Designing a minibinder against a DUF4442 protein

Our target is a DUF4442 domain-containing protein from Alteromonadaceae, possibly just one domain of it: MFVANPLRTFADSVMKKPLWLRFKILTWVFRYKVKLVGTCRIEIIDTDLKSATFFVKNRKKVQNHIGSVHAATMALIAESATGFVVGVNLPGDKLPLIKSMNLKYVKRAYGDMQAVATLTDEQIHILKSEPKGDFLVSVKVTDESGNEPVIAEMHWAWVEKDKK

We start from this 79-residue minibinder: SKEEKLEKLVELLEGVLKGTISIEEAVEKFAEAVEESGSEEGEELLEEAKKYAKKAENNGDEEAAEKVFNIFIKFYFDQ

Structure prediction before any mutation:
Amino acid sequence: MFVANPLRTFADSVMKKPLWLRFKILTWVFRYKVKLVGTCRIEIIDTDLKSATFFVKNRKKVQNHIGSVHAATMALIAESATGFVVGVNLPGDKLPLIKSMNLKYVKRAYGDMQAVATLTDEQIHILKSEPKGDFLVSVKVTDESGNEPVIAEMHWAWVEKDKK
Amino acid sequence: SKEEKLEKLVELLEGVLKGTISIEEAVEKFAEAVEESGSEEGEELLEEAKKYAKKAENNGDEEAAEKVFNIFIKFYFDQ
């Protein structure tokens, strides 16, 4: 059984627009829905709604004490990218919830950063068919040098929304 | 329908972002949607949108324009 998801319906309409408008509009609405993403000026720079690339510029306000993107900001772009792909693929009567975030900071990060989150076709099927569940969502976080300074595991769950 | 409302939101944001309509013209289209809805909450949002649209037009105030867009998103998306 499928229940319409307003975020997905909106995203489908936006995907009909030229590329530059497409991601600009998605970014605006996502920042409206998730205020912390807006506060950090995180951008959606690419998506086909199965995968998404979230970008953060290495601005002073998102930096640690040595001028790199803050460890918490790295966690945020990973959580936000994985949350986006889960959120646009869930039925409208389900609520996505982060269960855990596991991050291992393995290299010093340099410059701007991005997170690429991807759902498999099986995961999309599970989201649409199971009334509740959880799984790890694939995400790769890279810096401007192309290195992977953090290894992130984002564990998402979903439950039915409260009635009333 | 919800789909039709969200498509109207996309068209409204597109028009302003492309510059094919002004923010004030966008608020006029919003006013038509509010009237058709009969929503009391929509009327409150319309008054707020008119206030910020005036600030955005008169002063070139990007913060005011941003507030107008958030009002549109709230009406079309959250209602």

The site is largely helical and hydrophobic. Binder helix 1 runs past target P6, T9, F10, K17, W20 and L21, while helix 4 lies against target W28, V29, Y32 and K33. Every structure and outcome here is a computer prediction, with nothing measured in the lab. At each step we swap binder residues in the best design so far, which we call the reference.

Step 1. Between the reference and K18F/F77I/D78S, the predicted better binder is the reference, by far. The variant has no reliable pose, so we can only see what it gives up. Binder K18 touches target W20 and L21, F77 fills a patch around target F10 and V29, and D78 makes polar bonds to target Y32 and K33. Any of these could matter.

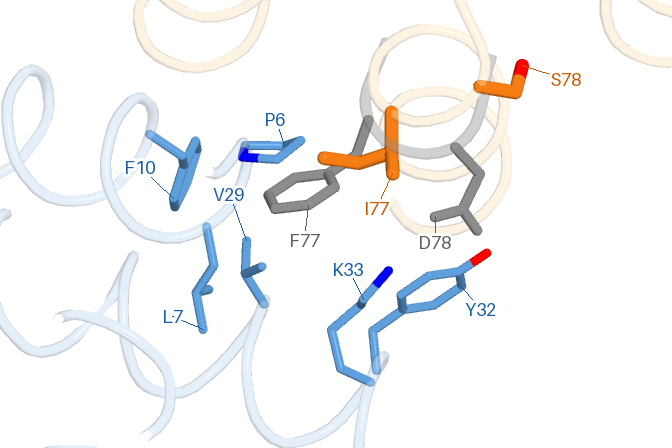
F77I and D78S laid onto the reference pose near target F10, V29, Y32 and K33, with old side chains gray, new ones orange and target residues blue. Only one of the repeated predictions is pictured each time, with dashes for its possible hydrogen bonds; some don't hold up in repeat predictions, and the text doesn't count them.

Step 2. The short version for K2I/N70M/F77V: likely worse binding. Binder M70 reaches target W28 as well as Y32, but I2 lets go of target P6. Of the phenylalanine's partners, V77 keeps only target K33, and helix 1 loses other contacts too. Valine may be too short for that patch.

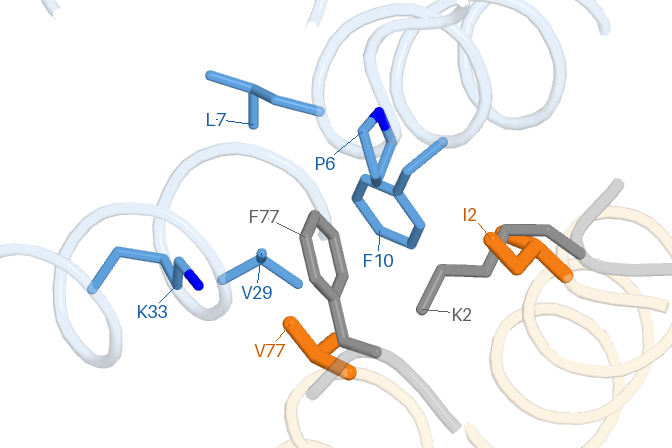
F77V and K2I near target P6, L7, F10, V29 and K33.

Step 3. Adding E14M should make binding far weaker. Binder E14 lies against target L21 and forms a salt bridge with target K17. Methionine is similarly long but uncharged, and with it no dependable pose emerges. This swap comes alone, so we can infer that the charge pair helps anchor the binder.

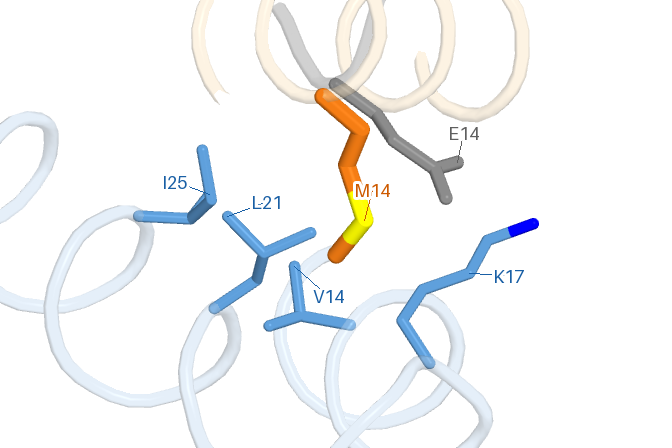
E14M beside target V14, K17, L21 and I25.

Step 4. According to the prediction, E14L/I73E/F77L binds far worse than the reference. Again the pose is uncertain. The acid at binder position 14 is gone, a charge replaces I73 against target V29 and Y32, and position 77 loses its ring. Losing E14 might be enough by itself.

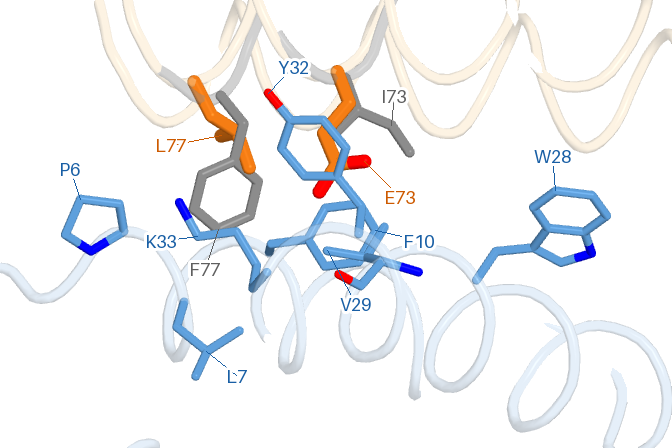
F77L and I73E laid onto the reference pose near target F10, W28, V29 and Y32.

Step 5. Between the reference and E3D/L6F/K18R, neither is the clear predicted winner. Binder F6 meets target P6, T9 and F10, just as leucine does. The shorter D3 only grazes target T9, and R18 keeps target W20 but leaves L21. We stay with the starting design.

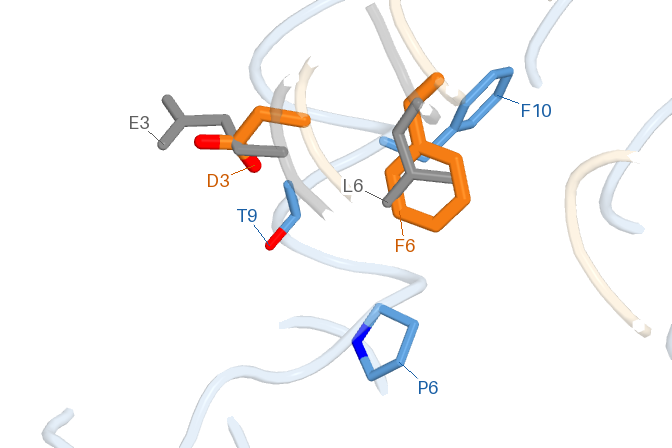
L6F and E3D against target P6, T9 and F10.

Step 6. For L6F/K18R/N70A, the forecast is better binding. Binder F6 and R18 have the same partners as in step 5, while A70 mostly withdraws from the asparagine's contact with target Y32. The difference from that step lies in adding N70A, keeping E3, or both. The contacts don't explain the gain, since several disappear. All three swaps enter the reference.

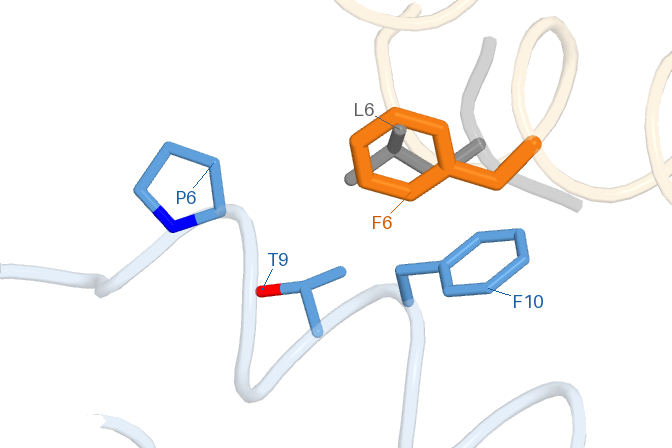
L6F against target P6, T9 and F10.

Step 7. Adding F69Y should weaken binding. Either ring rests on target W28, but with tyrosine, binder D78 loses its hydrogen bond and packing with target Y32. Perhaps the extra hydroxyl nudges helix 4 out of place.

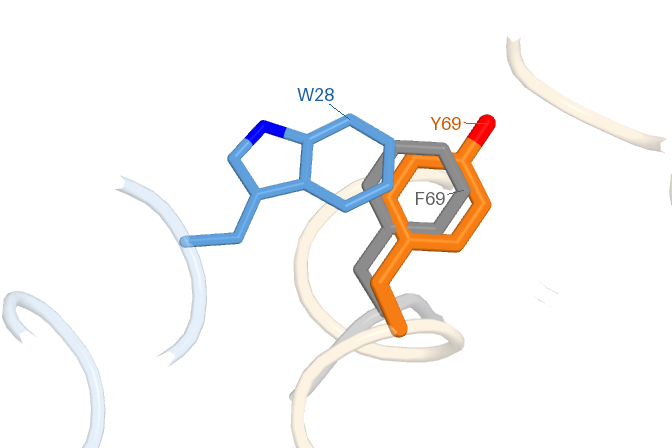
F69Y beside target W28.

Step 8. The L17E/F69Y/F77M variant is predicted to bind far worse than the reference. Binder E17 gains a salt bridge with target K24, but brings a charge among target W20, L21 and W28, where shedding its water may be costly. M77 loses target L7 and F10 and only skims V29 and K33. F69Y already hurts alone, and we cannot divide the remaining blame.

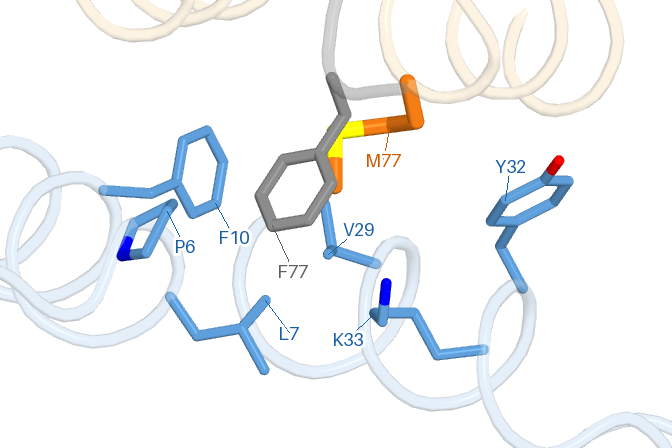
F77M near target L7, F10, V29 and K33.

Step 9. Set F6W/L9I/R18Y against the reference, and the prediction strongly prefers the reference. Binder W6 trades target P6 and T9 for V29, I9 slips off target F10, and Y18 stays on target W20. Binder F77 also loses target L7 and F10. New salt bridges from helix 4 don't compensate, which suggests that the fit around target F10 matters more.

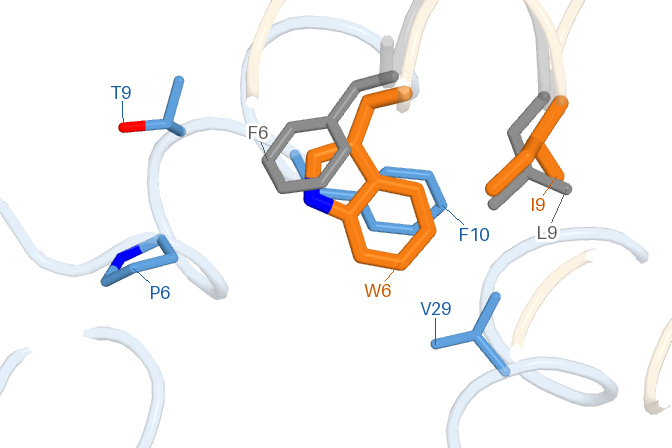
F6W and L9I near target P6, T9, F10 and V29.

Step 10. In short, E3D/F6Y/L9Y/F77K likely binds much worse. No convincing pose remains. In the reference, binder positions 6, 9 and 77 all touch target F10, so these swaps would bring two hydroxyls and a charge around an oily ring. That seems a likelier cause than shortening E3, which hardly reaches target T9.

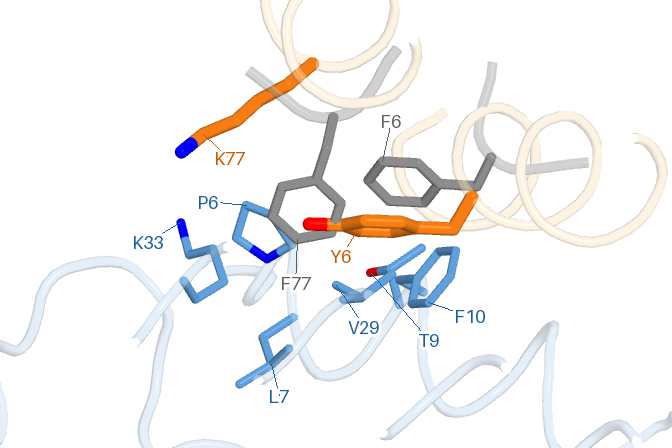
F77K and F6Y laid onto the reference pose near target P6, T9, F10 and V29.

Step 11. With F6V/R18T/I73M, we expect weaker binding. Binder T18 still touches target W20, and M73 keeps the isoleucine's partners, target W28, V29 and Y32. The small V6, though, holds target F10 while losing P6 and T9. That lost coverage is a plausible cause, although it isn't tested separately.

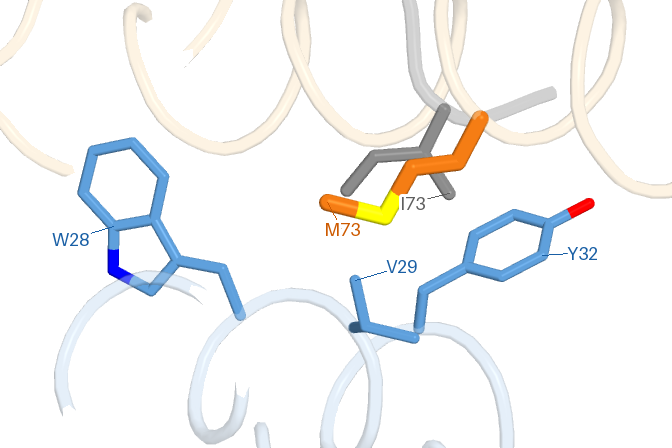
I73M against target W28, V29 and Y32.

Step 12. The prediction has V10L/L13F/F77M/D78E binding better than the reference. Binder L10 adds target S13, V14 and I25 to the valine's contacts, and F13 extends from target I25 to W28 and V29. E78 keeps the hydrogen bond to target Y32 and adds a salt bridge with K33. M77 covers less than phenylalanine but holds target F10 and V29, unlike in step 8, so its fit seems to depend on its neighbours. Larger side chains may fill the interface better, but the credit goes to the group, and we carry all four forward.

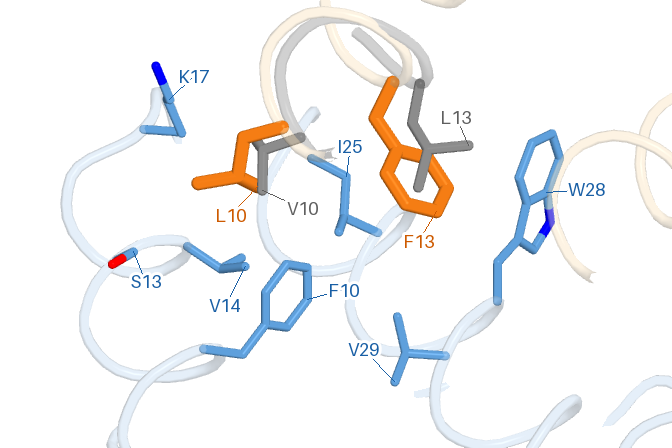
V10L and L13F against target F10, S13, V14, K17, I25, W28 and V29.

Step 13. Of the reference and E14Q/F69Y/A70R/I73V, the reference is by far the better predicted binder. The variant cannot be placed with confidence. Glutamine keeps the shape of binder E14 but cannot form its salt bridge with target K17. The other swaps alter the surface facing target W28, V29 and Y32, so this isn't a clean test of charge.

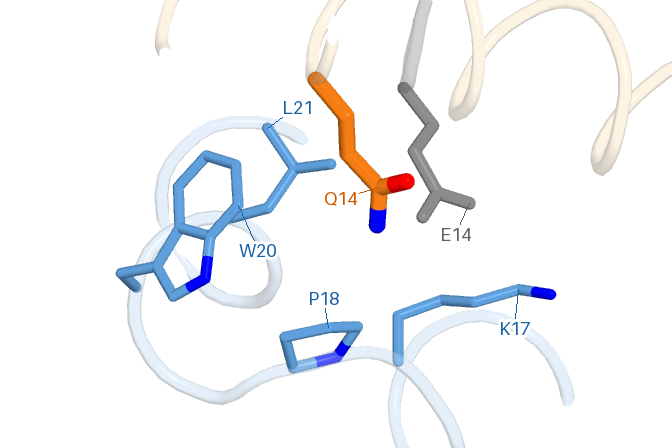
E14Q beside target K17, P18, W20 and L21.

Step 14. The verdict on A70V: likely much worse binding. Valine touches target Y32 as alanine does, and binder F13 loses target V29. That hardly explains so large a drop. Possibly a branched side chain, less suited to a helix than alanine, disturbs this spot.

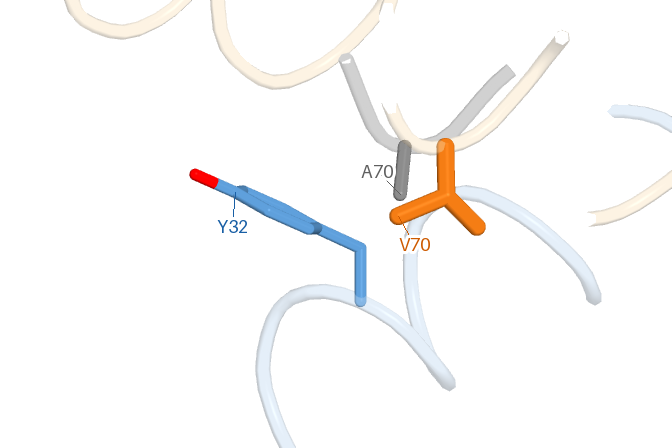
A70V beside target Y32.

Step 15. Adding K2R should make binding far tighter. Lysine hardly reaches target P6, whereas arginine settles against it. Binder F13 also gains target F10 and E62 gains target W28, while M77 leaves target V29. The charge is unchanged, so arginine's reach and flat tip may be what seats the binder better. This becomes the reference.

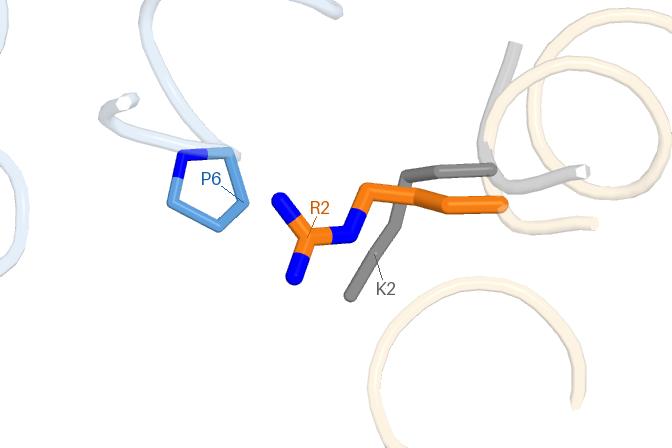
K2R beside target P6.

Step 16. By the prediction, E7K/L10V/E14L binds far worse than the reference. There is no trustworthy pose. Binder E7 has no stable target partner to lose, but L10V shortens a side chain lying on target S13 and K17, and E14L again removes the salt bridge with that lysine.

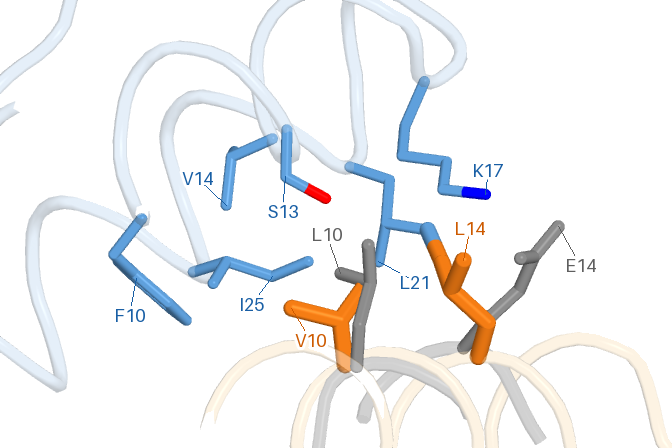
L10V and E14L near target S13, V14, K17 and L21.

The best design overall comes from step 15. It carries K2R/L6F/V10L/L13F/K18R/N70A/F77M/D78E, has a confidently modelled interface, and is predicted to bind far better than the start: SREEKFEKLLELFEGVLRGTISIEEAVEKFAEAVEESGSEEGEELLEEAKKYAKKAENNGDEEAAEKVFAIFIKFYMEQ

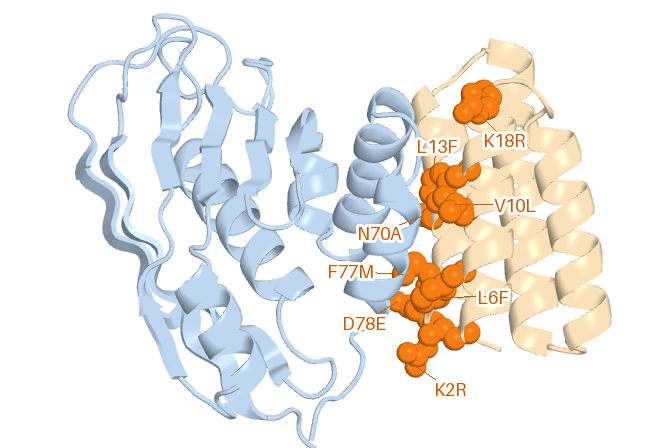
The final complex, with the target pale blue, the binder pale orange and side chains that differ from the start as orange spheres.

So what does this target want? On binder helix 1, the predictions favor arginine at 2 against target P6, and glutamate at 14 paired with target K17. These have the clearest support, and every variant without E14 loses its pose. They also favor hydrophobic cover for target F10 from binder F6, L9, F13 and M77, with L10 and L17 continuing along the site and R18 on target W20, though that evidence comes from grouped swaps.

On helix 4, they favor phenylalanine at 69 against target W28, alanine at 70, and isoleucine at 73 against target V29 and Y32. An acid at 78 hydrogen-bonds to that tyrosine. Binder E62, E63 and E66 pair with target K24, R31 and R41 in the final model, but are never varied.

The predictions argue most directly against removing the acid at binder position 14, adding a hydroxyl at 69, or placing valine at 70. More tentatively, avoid valine at 6 or 77 and charges at 17, 73 or 77: a new salt bridge does not appear to make up for a poorer hydrophobic fit.